Researcher: What surface does this nanobody cover on its target, a Tox-PAAR-like domain-containing protein from Burkholderiaceae?

The target sequence is: MNPFIAKSGDLIQGTDVHTVVNSTTSETQPQSFPFSGAFIPATLEAKVKVNDMAVATVNSQAENQPPHEPPPSDTFSDPPTNLGQLSSCRIKVKVNGKNVARDGDSCTTCTEGDQNAQVRVQQKVKVCIGS

The starting nanobody is: EVQLLESGGGEVQPGGSLRLSCAASGFTFILDAMSWYRQAPGKQREWVSIINLMKTKNYAESVKGRFTISRDNAKNTLYLQMSSLRAEDTAVYYCARREIFIISDDGPKSKRYWGQGTLVTVKP

This is the structural model for those sequences.
Amino acid sequence: MNPFIAKSGDLIQGTDVHTVVNSTTSETQPQSFPFSGAFIPATLEAKVKVNDMAVATVNSQAENQPPHEPPPSDTFSDPPTNLGQLSSCRIKVKVNGKNVARDGDSCTTCTEGDQNAQVRVQQKVKVCIGS
Amino acid sequence: EVQLLESGGGEVQPGGSLRLSCAASGFTFILDAMSWYRQAPGKQREWVSIINLMKTKNYAESVKGRFTISRDNAKNTLYLQMSSLRAEDTAVYYCARREIFIISDDGPKSKRYWGQGTLVTVKP
Repeated sequence: MNPFIAKSGDLIQGTDVHTVVNSTTSETQPQSFPFSGAFIPATLEAKVKVNDMAVATVNSQAENQPPHEPPPSDTFSDPPTNLGQLSSCRIKVKVNGKNVARDGDSCTTCTEGDQNAQVRVQQKVKVCIGS
Repeated sequence: EVQLLESGGGEVQPGGSLRLSCAASGFTFILDAMSWYRQAPGKQREWVSIINLMKTKNYAESVKGRFTISRDNAKNTLYLQMSSLRAEDTAVYYCARREIFIISDDGPKSKRYWGQGTLVTVKP
């Protein structure tokens, strides 16, 4: 299977866990929140494009939208940043000294739980990455 | 090395205003989430406000509408504009960098770096 290149318009997606505090009882509990965000243009390789879309590399970032919101009577124990970042790229192809990202590459989010986020390519472009 | 240096604390009357600054060095400031925390005497440190690189902001309920976080990426400086200060705002205020993204072989990790703090005293 040929992996698709990550680029402008593609997402980081996963599930975050954040500790919430009930404002009445002060009890804490972990809560799950969906993370989904498009790559932030300033963190893409502006001069390296596939079909006019700037490519994503290691350290490219995405902002979660909508931002995580606690349940109405709860607050976050520690505020989420609502950010995700490419944490590893499985191939050695580089652009400007950074490995190029592709569909399914592992990402880090602001989760307080286990990391599980991945790149999710939305616009599949037929580009072979590798040798 | 990461360095965070808070300034701007002092004594102020109730209802007054102060602007705290945090000079940052040793990392790529524009790519990080930055935050303010505070610790009142005898209490645990609590978060006050956070701003990410997209300038999305969040505030603790106790300071909403009174405090404004901002950042100047050209000067690598984080700010907290405090207004309508109350006695309960008396605390040591800490600048914090949350390094959320660590590129490693197998493990993302989150790390938080703290400044030395600046004391804010709101007189009775």

Modeller: It covers a patch of loops and strands. Numbering sequentially along each chain, the target's loop around Asp78, Pro79 and Thr81 meets both the nanobody's framework and its binding loops, the CDRs. The target's Ile40, Glu63 and Leu83 face CDR2, while its Gln85 and Thr108 face CDR3. All structures and outcomes here are computed rather than measured.

Researcher: What happens with Arg98 to Glu, in the binder's CDR3?

Modeller: Predicted affinity decreases sharply. Arg98 forms a salt bridge with the target's Asp78, hydrogen bonds to the backbone of Pro79 and rests against Thr81. The variant cannot be placed reliably, probably because glutamate brings a negative charge toward Asp78. The parent sequence, meaning the best design so far, stays unchanged.

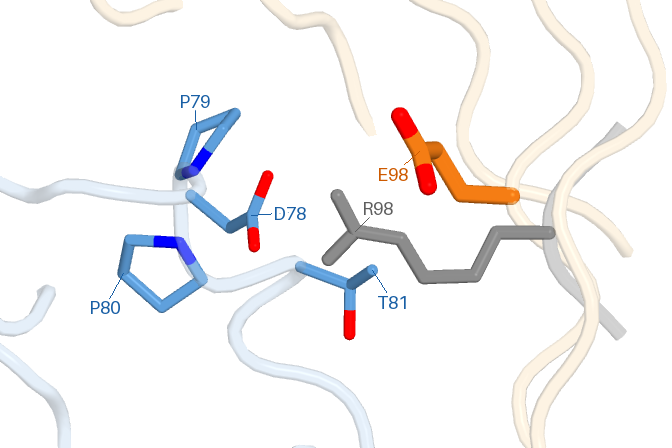
Arg98 to Glu, with the old side chain gray, the new one orange, and target residues Asp78, Pro79 and Thr81 blue. These views use one predicted model apiece and draw its polar contacts as dashes; the text goes by what most predictions agree on, which may be fewer bonds.

Researcher: And Phe101 to His, further along CDR3?

Modeller: Predicted affinity is about the same, so the parent sequence keeps Phe101. Phenylalanine lies against the target's Gln85 and Thr108, whereas histidine only grazes them, which suggests that this packing contributes little.

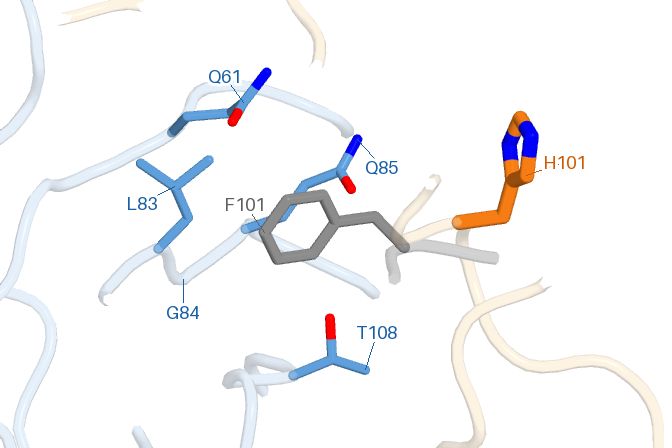
Phe101 to His, beside the target's Leu83, Gln85 and Thr108.

Researcher: What about its neighbor, Ile100 to Pro?

Modeller: That swap is computed to be favorable and enters the parent sequence. Ile100 only brushes the target's Thr108, Thr109 and Cys110, and proline makes no consistent contact. Elsewhere, the binder's framework Trp47 gains a hydrogen bond to the backbone of the target's Phe76. Proline may restrict the loop in a way that seats the nanobody better.

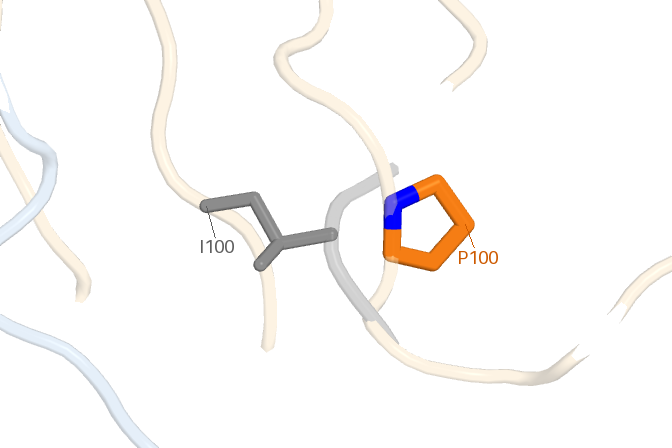
Ile100 to Pro, with the old binder laid onto the new pose and no target residue close enough to draw.

Researcher: In the binder's CDR2, how does Leu53 to Val fare?

Modeller: It is computed to be strongly unfavorable and is dropped. Leu53 nestles against the target's hydrophobic Ile40 and Leu83, while the variant has no dependable placement. Valine is shorter and branches nearer the backbone, so it may fail to reach both.

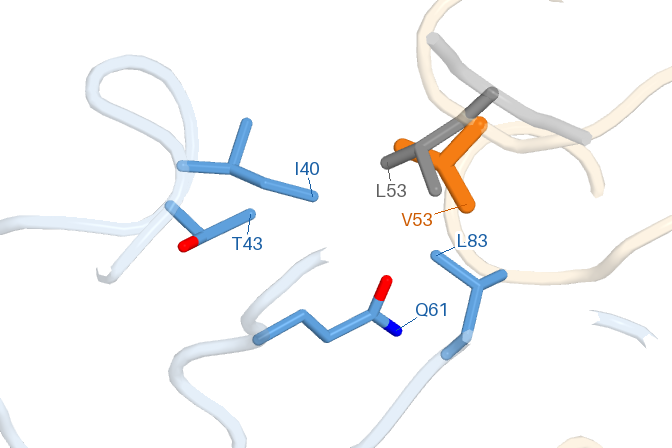
Leu53 to Val, among the target's Ile40, Gln61 and Leu83.

Researcher: Back in CDR3, what does Phe101 to Pro do?

Modeller: Predicted affinity increases, and the parent sequence now carries both prolines. Before this swap, Phe101 contacts the target's Leu83, Gln85, Thr108 and Thr109. Proline keeps only Thr108 but adds a hydrogen bond to it through its own backbone, and the binder's Ile103 gains packing against the target's Ser87. Together with the histidine result, this suggests that backbone position matters more here than a phenyl ring.

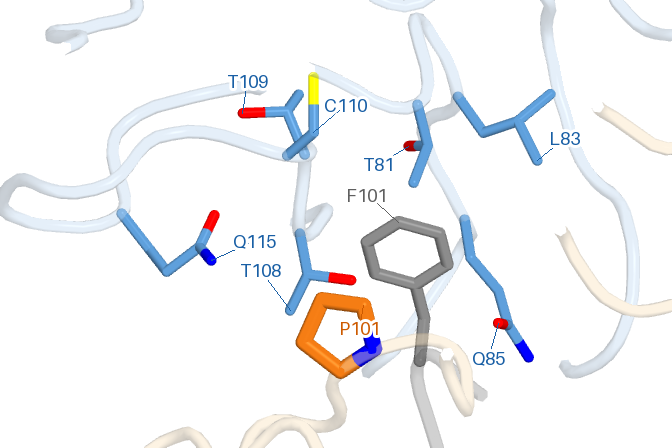
Phe101 to Pro, near the target's Leu83, Gln85, Thr108 and Thr109.

Researcher: How about Met54 to Leu in CDR2?

Modeller: There is a large decrease in predicted affinity, so methionine stays. It lies against the target's Ile40 and Glu63, and with leucine the binding arrangement becomes uncertain. Both side chains are hydrophobic, but a branched one may not fit where the slender, flexible methionine does.

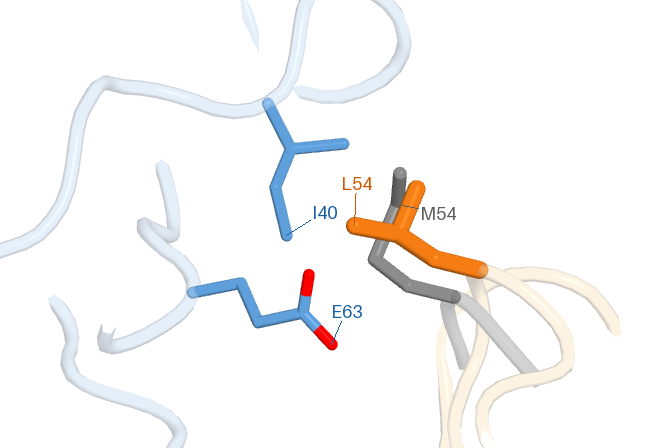
Met54 to Leu, next to the target's Ile40 and Glu63.

Researcher: What does Leu53 to Val give with both prolines present?

Modeller: Predicted affinity again decreases steeply, and leucine is retained. In this parent sequence it touches the target's Gln61 as well as Ile40 and Leu83. The variant has no trustworthy pose, so the altered CDR3 apparently cannot compensate for the shorter side chain.

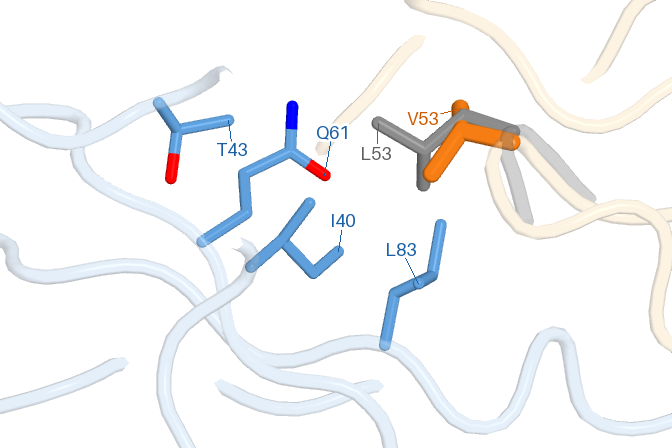
Leu53 to Val, with the target's Ile40, Thr43, Gln61 and Leu83.

Researcher: And Asn52 to Gly, also in CDR2?

Modeller: This variant is computed to be highly unfavorable and is set aside. Asn52 hydrogen bonds to the target's Glu63 and the backbone of Thr81, while leaning on Leu83. Glycine has no side chain to link them and also loosens the backbone. Either could explain why the prediction finds no clear binding mode.

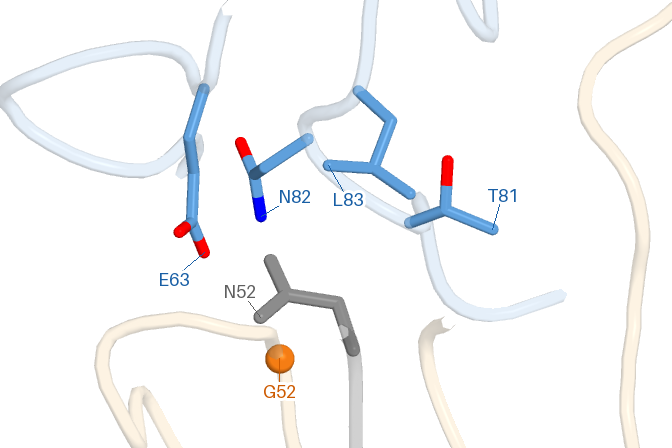
Asn52 to Gly, facing the target's Glu63, Thr81 and Leu83.

Researcher: What comes of Ile103 to His in CDR3?

Modeller: The swap is computed to be roughly neutral, and the parent sequence keeps isoleucine. Ile103 sits against the target's Ser87 and Thr108, while histidine just skims Ser87 and Ser88. Close packing at this polar spot seems dispensable.

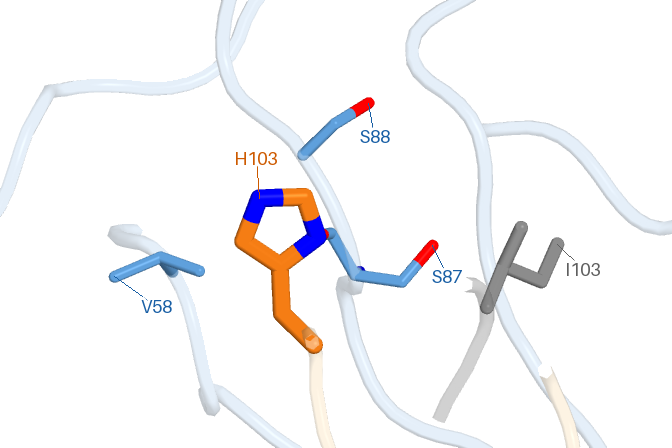
Ile103 to His, with the old binder laid onto the new pose, near the target's Ser87 and Ser88.

Researcher: What if the swap in CDR2 is Asn52 to Thr?

Modeller: Predicted affinity decreases greatly, so asparagine remains. The variant's pose is too uncertain to assign contacts. Threonine can hydrogen bond, but its short, branched side chain probably cannot span the target's Glu63 and Thr81 backbone as the amide does.

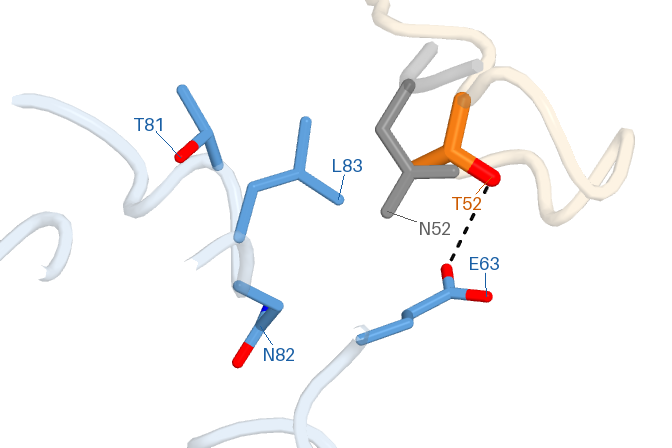
Asn52 to Thr, beside the target's Glu63, Thr81 and Leu83.

Researcher: And Thr56 to Ser, in the same loop?

Modeller: It is computed to be very unfavorable and is not carried forward. Thr56 hydrogen bonds to the target's Glu63. Serine keeps a hydroxyl, yet the variant has no reliable placement, so that contact alone does not explain the loss. Threonine's methyl group might help orient the hydroxyl or shape the loop.

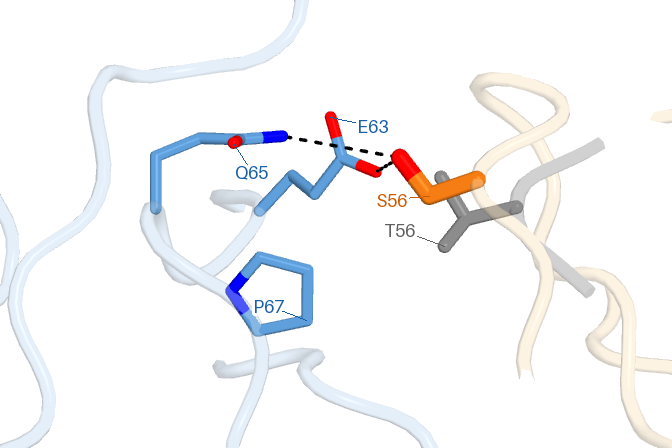
Thr56 to Ser, near the target's Glu63, Gln65 and Pro67.

Researcher: How does the binder respond to Asn52 to Leu?

Modeller: Its predicted affinity decreases sharply, leaving the parent sequence as it is. Leucine is close to asparagine in shape, but its side chain cannot hydrogen bond to the target's Glu63 or Thr81. No convincing complex emerges, plausibly because those polar groups lose their partner.

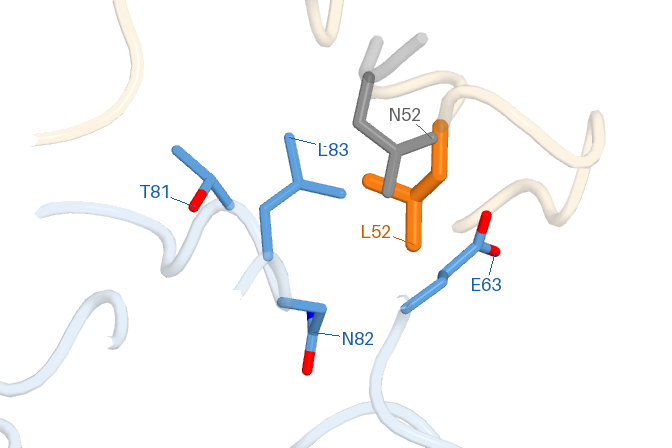
Asn52 to Leu, with the target's Glu63, Thr81 and Leu83.

Researcher: What about Ile102 to Trp in CDR3?

Modeller: Predicted affinity increases, and tryptophan joins the parent sequence. Both side chains make only glancing contact with the target's Thr108, so the contacts do not account for the gain. An effect on loop shape is possible, but that is conjecture.

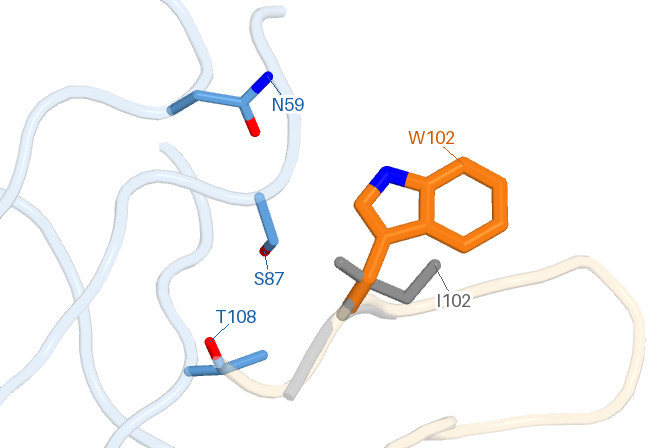
Ile102 to Trp, near the target's Asn59, Ser87 and Thr108.

Researcher: In CDR1, what does Ala33 to Pro do?

Modeller: That swap is computed to be strongly unfavorable, and alanine stays. Ala33 fits against the target's Thr81, whereas the variant cannot be positioned with confidence. Proline adds a ring and removes a backbone hydrogen bond donor, which may crowd Thr81 or distort the nanobody locally.

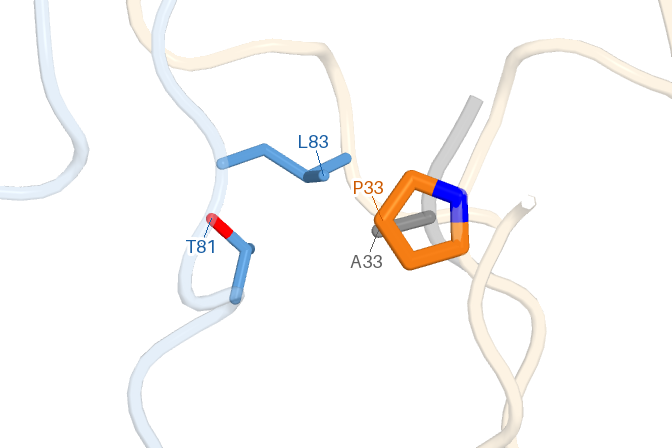
Ala33 to Pro, beside the target's Thr81 and Leu83.

Researcher: And Asn52 to Tyr in CDR2?

Modeller: A large decrease in predicted affinity rules it out. Its pose is unresolved, but the bulky ring probably cannot fit where asparagine links the target's Glu63 and Thr81. With glycine, threonine and leucine also losing, the position appears to need both the amide's size and its hydrogen bonding.

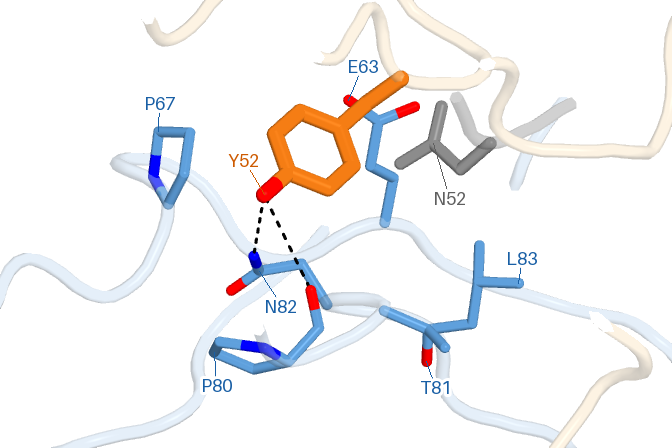
Asn52 to Tyr, among the target's Glu63, Pro67, Thr81 and Leu83.

Researcher: With Trp102 in the binder, how does Leu53 to Val fare?

Modeller: Once more it is computed to be highly unfavorable, and the parent sequence keeps leucine. Leu53 still bridges the target's Ile40 and Leu83, and valine again leaves the placement in doubt. The same result in three backgrounds points to a local need for leucine's reach or shape.

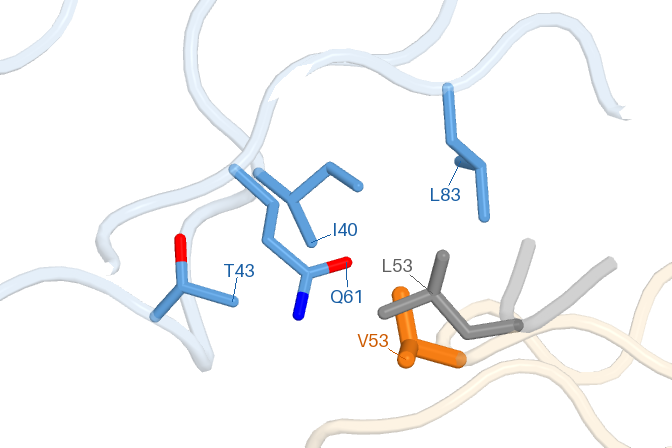
Leu53 to Val, near the target's Ile40, Gln61 and Leu83.

Researcher: Which design comes out best overall?

Modeller: The one combining Ile100 to Pro, Phe101 to Pro and Ile102 to Trp. Its predicted affinity is far higher than the starting nanobody's, though the modelled interface is only moderately confident.

Its sequence is: EVQLLESGGGEVQPGGSLRLSCAASGFTFILDAMSWYRQAPGKQREWVSIINLMKTKNYAESVKGRFTISRDNAKNTLYLQMSSLRAEDTAVYYCARREPPWISDDGPKSKRYWGQGTLVTVKP

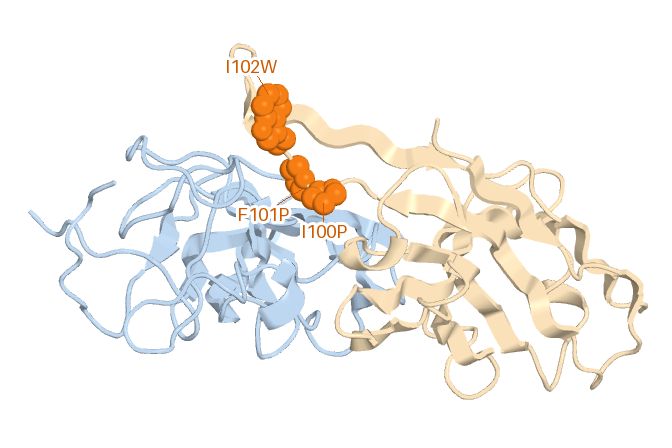
The whole final complex, with the target pale blue, the binder pale orange and its changed side chains, Pro100, Pro101 and Trp102, as orange spheres.

Researcher: So what does this target want from a binder?

Modeller: The predictions favor a closely fitted CDR2. That means the amide of Asn52 between the target's Glu63 and Thr81, the hydroxyl of Thr56 on that same glutamate, and hydrophobic Leu53 and Met54 against the target's Ile40. They also favor a small Ala33 beside the target's Thr81 and a positive Arg98 facing its Asp78. The binder's Tyr37 and Arg112 engage that aspartate too, and its Trp47 and Ile50 cover the target's Pro79, though no variant tests these.

The room for predicted gains lies in CDR3, with prolines at positions 100 and 101 and tryptophan at 102, perhaps acting through loop shape. The predictions argue against a negative charge at binder position 98, proline at 33, replacing Asn52, and even conservative swaps at 53, 54 and 56.